Designing a minibinder against a K-box protein from Citrus unshiu

The binder covered a long helical face of a K-box domain-containing protein from Citrus unshiu, where leucines and isoleucines lie among charged side chains.

Target sequence: MCYARSSIRSTIDRYKKVCSNNSNSGTVTEINAQHEMLLAEIEFLQKREIELENESVCLRSKIAEMERFQQANLVTGQELNAIHA

Starting binder, 85 residues: SMLSIISGKKEIVNEFDAIPDDEITKESLYSALKVFDSLLSDERFVRESPSDNLAEKVKMMSMLSDAIEKIQKIILRFIDYLESQ

The predicted pose of the binder on its target:
């Protein structure tokens, strides 16, 4: 199977829930916490992108296999026509 | 803007999703692959670009990640249909 799943999203959701329980806006501590949350979300999205790229390799392999099968059928048909000529 | 470009590509992905199975062709598959490649390129560009606005970067990366996952599923559906013919 070409697909993989990740539980990283559930970890980020738990982190967001913890951060929202401390709703003080505008402080240096709060700005730093928001910055750290954004960096964690970027890290999650980077890992998700790696998973999507791996799935892309599988997709391209399936397409290449389909194209090779069609090319083999074309060559076989040309060989039969040449014999019959 | 980059956000506007990404939003436009998400709309194109939705147009591919709306294609009924009996209208799927090799041409629609290759067109979907071009959009998929374009989204991967945009994701790499956004991820690797320096940014002074982390919230916007997260938004762009999230939109791209969602669109990439969706077009991958559409491409799989197209391949499955074309192989069944």
């Amino acid at each position: 199977m070409c697909y993989a799943r990740s539980s990283i999203r559930s970890t980020i959701d738990r982190y967001k829930k913890v951060c929202s329980n401390n709703s003080n806006s505008g402080t240096v501590t709060e700005i730093n916490a928001q910055h750290e949350m954004l960096l964690a979300e970027i890290e999650f999205l980077q890992k998700r992108e790696i998973e999507l790229e791996n799935e892309s390799v599988c997709l391209r392999s399936k397409i290449a296999e389909m194209e090779r099968f069609q090319q083999a059928n074309l060559v076989t048909g040309q060989e039969l026509n040449a014999i019959h000529a | 803007s980059m956000l506007s470009i990404i939003s436009g590509k998400k709309e194109i992905v939705n147009e591919f999703d709306a294609i009924p199975d009996d209208e799927i062709t090799k041409e629609s598959l290759y067109s979907a692959l071009k959009v998929f490649d374009s989204l991967l390129s945009d994701e790499r560009f956004v991820r690797e670009s320096p940014s002074d606005n982390l919230a916007e970067k997260v938004k762009m990366m999230s939109m791209l990640s969602d669109a990439i996952e969706k077009i991958q599923k559409i491409i799989l559906r197209f391949i499955d249909y074309l192989e069944s013919q």

The binder's second and third helices ran along this face, from target H35 to Q70. All structures and binding effects described here were computed, not measured. Each candidate was made from the best design so far, the current lead, and compared with it.

1. Our calculations indicated that L64A/L76Q strongly favored complex formation. Both positions lie in binder helix 3, and position 64 made no steady target contact with either side chain. Q76 kept the leucine's packing against target L59 and K62 and added a hydrogen bond to K62. An amide suits this partly greasy, partly charged site, though neither mutation was tested alone. This candidate became the current lead.

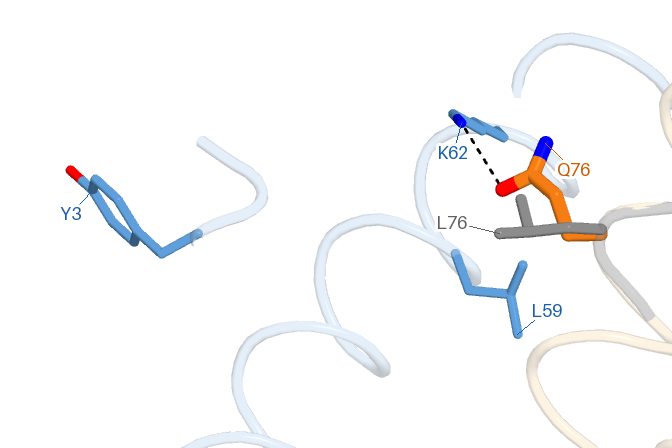
L76Q near target Y3, L59 and K62, with the old side chain gray, the new one orange and target residues blue. Only one of the repeated predictions is pictured each time, with dashes for its possible hydrogen bonds; the text goes by what most predictions agree on, which may be fewer bonds.

2. Applied to the current lead, K57F/I79V was predicted to be highly detrimental to binding. In helix 3, K57 had rested against target I42, and I79 against target L59 and I63. The candidate could not be placed reliably on the target, so its contacts are unknown. Either the rigid ring or the shorter valine may have fitted poorly.

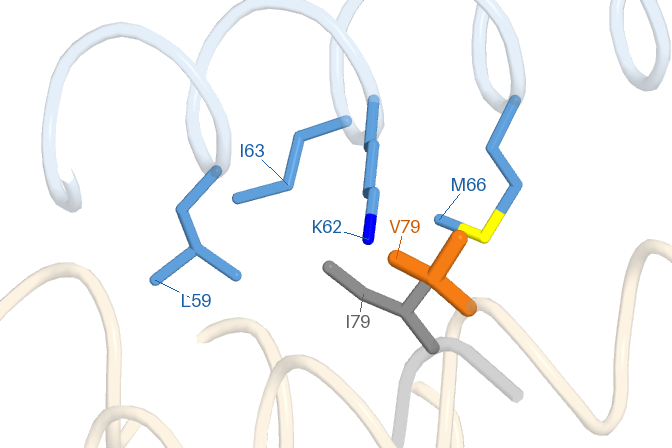
I79V, overlaid on the earlier pose, beside target L59, K62, I63 and M66.

3. Swapped into helix 2, D37Q severely impaired predicted binding. D37 had formed a salt bridge with target R60, and the glutamine version yielded no trustworthy model of the complex. Glutamine can hydrogen-bond but is longer and neutral, which suggests that the charge pairing mattered.

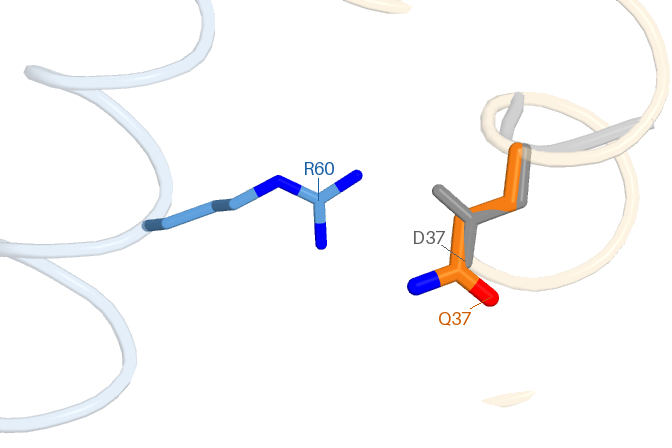
D37Q, overlaid on the earlier pose, beside target R60.

4. The calculations indicated that L29I/L54R strongly disfavored complex formation. L29, in helix 2, had touched target M66, while L54, in helix 3, had nestled among target H35, L38 and L39. No dependable binding arrangement emerged. A charged arginine is a plausible misfit in that largely nonpolar patch, but the altered branching at position 29 may also have contributed.

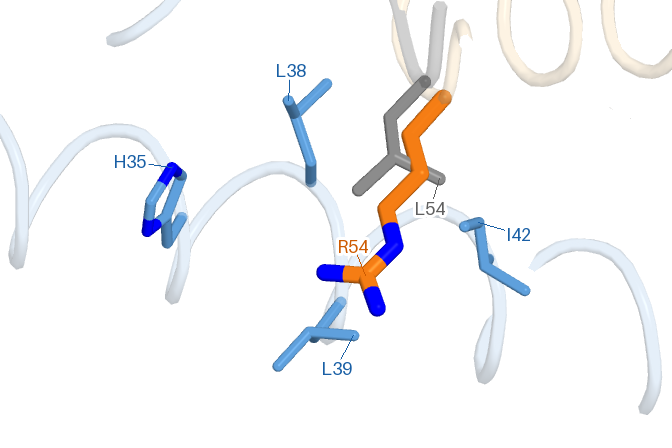
L54R beside target H35, L38, L39 and I42.

5. E69D, in helix 3, was predicted to be detrimental to binding. E69 had formed a salt bridge with target R48 and packed against target L52. Aspartate kept the packing but lost the bridge, and its negative charge sat close to target E55. With one methylene fewer, the same charge apparently could no longer reach its partner.

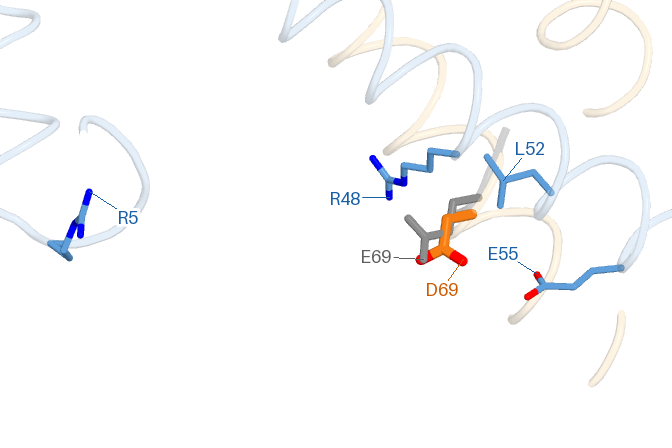
E69D with target R5, R48, L52 and E55.

6. Introducing Y30F/L54Y sharply impaired modelled binding, and the binder's placement became uncertain. Phenylalanine lacks the hydroxyl with which Y30, in helix 2, could hydrogen-bond to target E67. Tyrosine at 54 may have been too bulky for the leucine's site among target H35, L38 and L39. The two effects could not be separated.

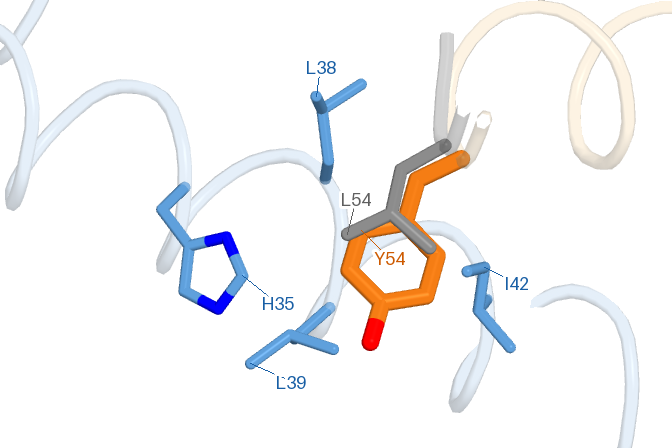
L54Y, overlaid on the earlier pose, beside target H35, L38, L39 and I42.

7. Our calculations indicated that E69L/I79L disfavored complex formation. L69 still touched target L52 but could not form the salt bridge to target R48, although binder S65 switched from packing against that arginine to hydrogen-bonding with it. L79 retained target I63 and traded L59 for K62 and M66. The lost bridge echoes E69D and is a likely cause, though position 79 may share the responsibility.

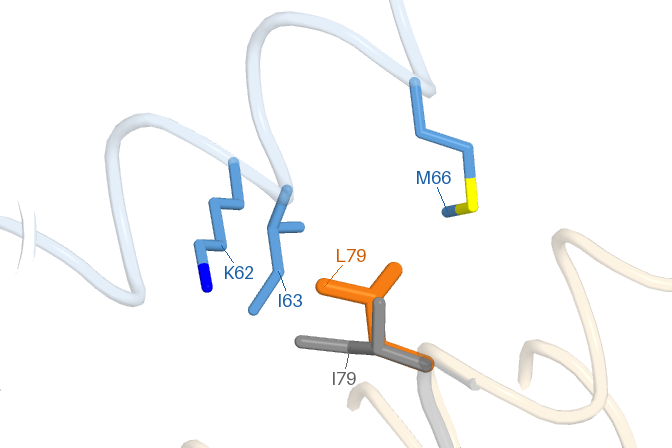
I79L beside target K62, I63 and M66, with the old binder overlaid on the new pose.

8. Applied to helix 2, E43L was predicted to be beneficial for binding. E43 had pressed against target E49, putting two negative charges together. Leucine kept the packing without the repulsion, and binder R47 gained packing and a salt bridge with E49. Those gains apparently outweighed the packing lost by binder K26 and E69. This candidate became the current lead, retaining L64A/L76Q.

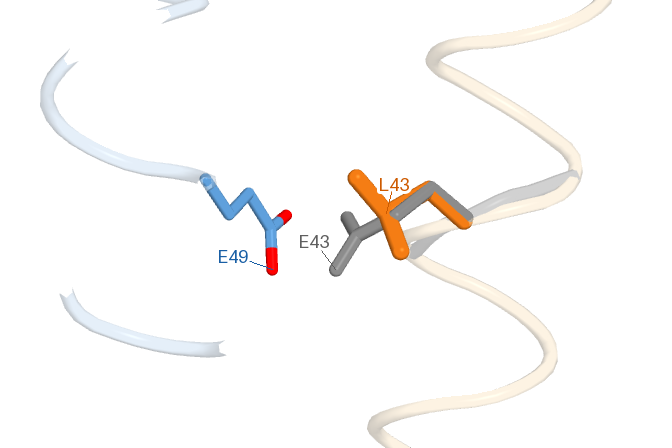
E43L beside target E49, with the old binder overlaid on the new pose.

9. Swapped into helix 3, A67L left predicted binding essentially unaltered. Neither side chain made steady contact with the target, so the added hydrophobic bulk had no evident partner there. The mutation was not kept.

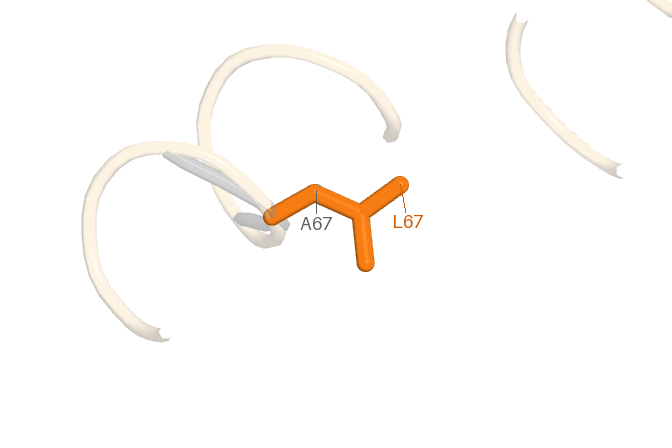
A67L, with the old binder overlaid on the new pose and no target residue close enough to draw.

10. The calculations indicated that K26L disfavored complex formation. K26, in helix 2, had hydrogen-bonded to target Q70, whereas leucine only grazed target M66 and Q70. Binder L29 also lost contact with target I63, and binder Q72 with target E55. This end of the interface seemed to prefer a long side chain with a polar tip.

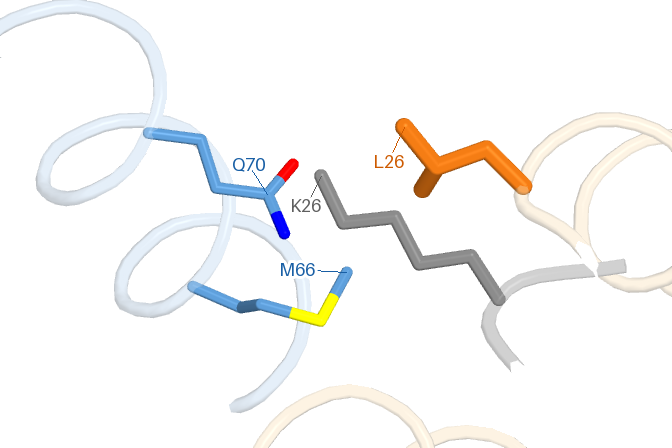
K26L beside target M66 and Q70.

11. D37W was predicted to be highly detrimental to binding. Tryptophan lay against target R60 in place of the salt bridge. Binder E83 gained a bridge to target K62, but binder Q76 lost its hydrogen bond to that lysine, and several packing contacts changed. Together with D37Q, this suggested that neither a neutral amide nor an aromatic ring could replace the carboxylate.

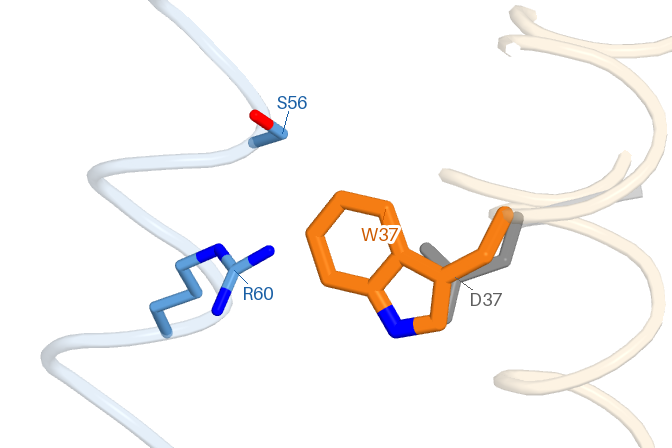
D37W beside target S56 and R60.

12. Introducing R44K/Q72E did not appreciably alter modelled binding. In helix 2, R44 had formed a salt bridge with target E53, while lysine merely brushed target E49. In helix 3, Q72 had hydrogen-bonded to the backbone of target L52 and packed against target E55 and L59; glutamate kept only E55, a like charge. Binder D66 also lost its bridge to target R48. New packing by binder F36 and L40 may have offset these losses. The current lead stayed in place.

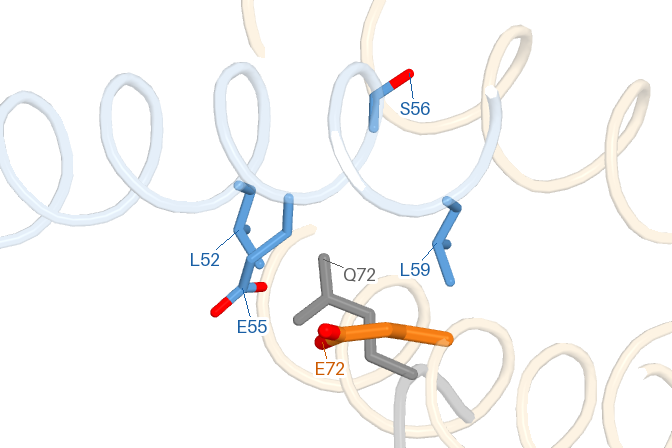
Q72E with target L52, E55, S56 and L59.

13. Our calculations indicated that L43A disfavored complex formation. Alanine scarcely reached target E49, against which leucine had packed. Binder R47 lost its packing there too, while binder M61 gained contact with target Q46. Position 43 thus seemed to need some bulk as well as freedom from negative charge.

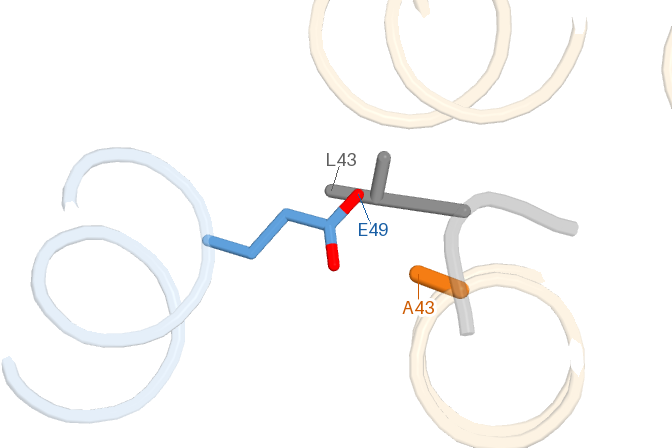
L43A beside target E49.

14. Applied to helix 2, F36D was predicted to be beneficial for binding. Phenylalanine had simply rested against target S56. Aspartate hydrogen-bonded to that serine and joined binder D37 in salt-bridging target R60. Binder L33 added packing and a backbone hydrogen bond with R60, and binder L40 reached target L52. A small acid apparently suited this polar spot better than a ring. The candidate became the current lead, retaining L64A/L76Q and E43L.

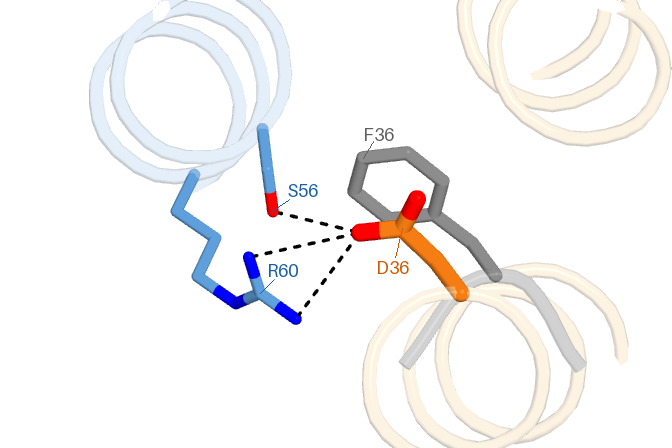
F36D beside target S56 and R60.

15. Swapped into the current lead, L43A/A67V greatly impaired predicted binding. The binder shifted on the target: position 43 left target E49 for E41 and L45, and position 67, previously without a steady contact, met target L45. Binder R47 no longer packed against E49. L43A alone had been unfavorable in the previous lead, but it cannot be assigned the whole of this larger drop.

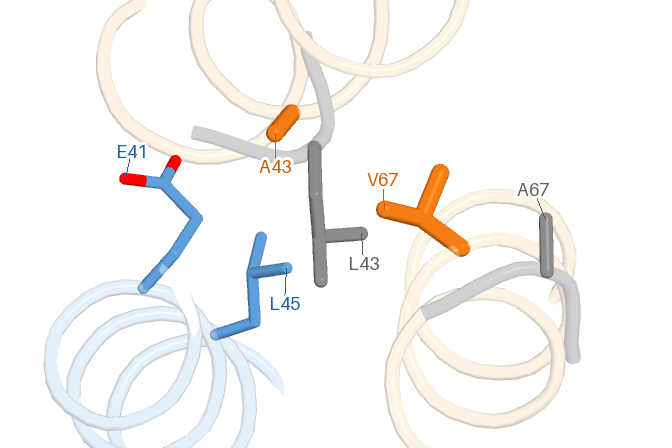
L43A/A67V with target E41 and L45, the old binder overlaid on the new pose.

16. The calculations indicated that M63A was roughly neutral toward complex formation. This helix 3 position had no lasting target contact before or after, so trimming it removed nothing evident from the interface. It was not carried forward.

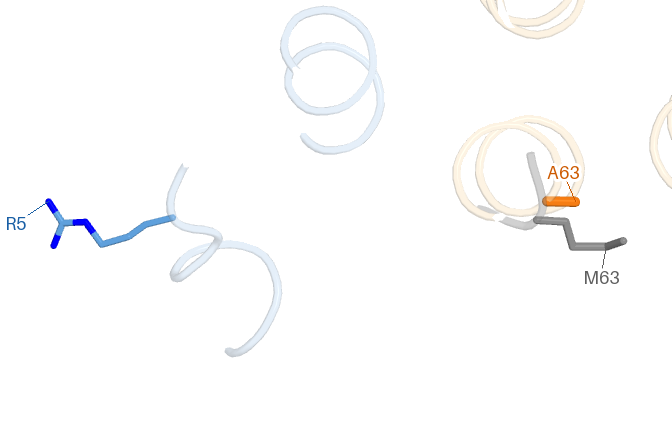
M63A with target R5.

17. R47M, in helix 2, was predicted to be about neutral for binding. Methionine preserved the arginine's packing against target Q46 and E49 but gave up the salt bridge to E49. At target R48, binder E69 gained packing, while binder S65 lost its packing and D66 its bridge. Those two bridges appeared dispensable in this setting. The current lead was retained.

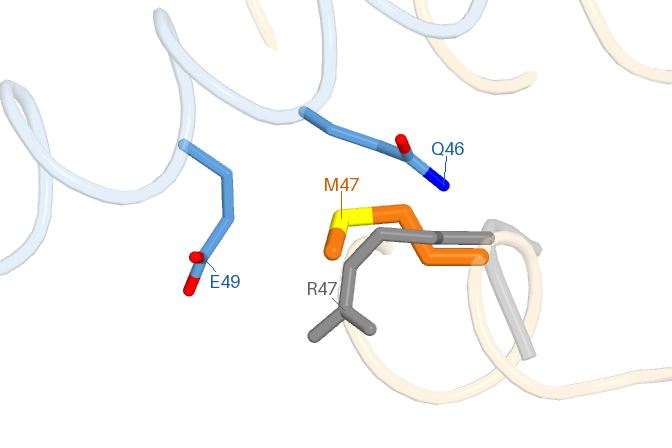
R47M beside target Q46 and E49.

The best design was candidate 14, carrying F36D/E43L/L64A/L76Q. It was predicted to bind far better than the starting binder, with a confidently modelled interface.

Final sequence: SMLSIISGKKEIVNEFDAIPDDEITKESLYSALKVDDSLLSDLRFVRESPSDNLAEKVKMMSMASDAIEKIQKIIQRFIDYLESQ

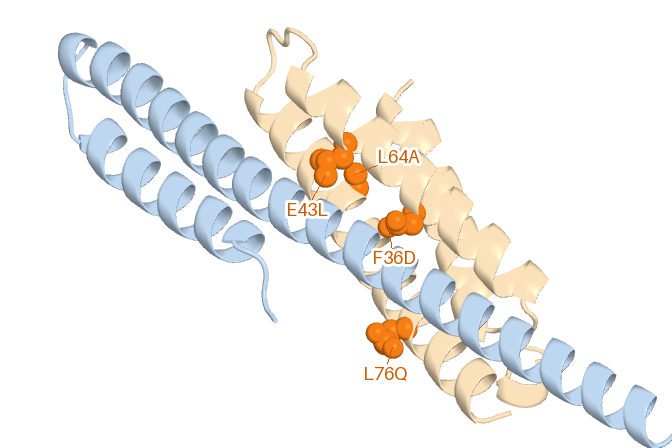
The final complex, with the target pale blue, the binder pale orange and side chains that differ from the start as orange spheres.

The predictions favored a binder that covered the target's hydrophobic stripe and matched the polar groups beside it. Binder L54, V58, M61, I68, I75, I79 and L82 supplied nonpolar cover from target L38 to M66. Replacements at 54 and 79 fared poorly, though always alongside a second mutation, so retaining them is a cautious choice.

The clearest predicted preferences were for aspartates at binder 36 and 37 facing target S56 and R60, a glutamate at 69 long enough to reach target R48, leucine at 43 against target E49, and lysine at 26 for target Q70. The hydrogen bonds from binder Y30 to target E67 and from binder Q76 to target K62 also looked useful, but neither was tested alone. Binder positions 47, 63 and 67 each tolerated a substitution.

The predictions argued against an acid or a tiny side chain at binder 43, a neutral residue at 37, a shortened acid at 69, and hydrophobic side chains at 26 and 36, where polar ones could hydrogen-bond to the target.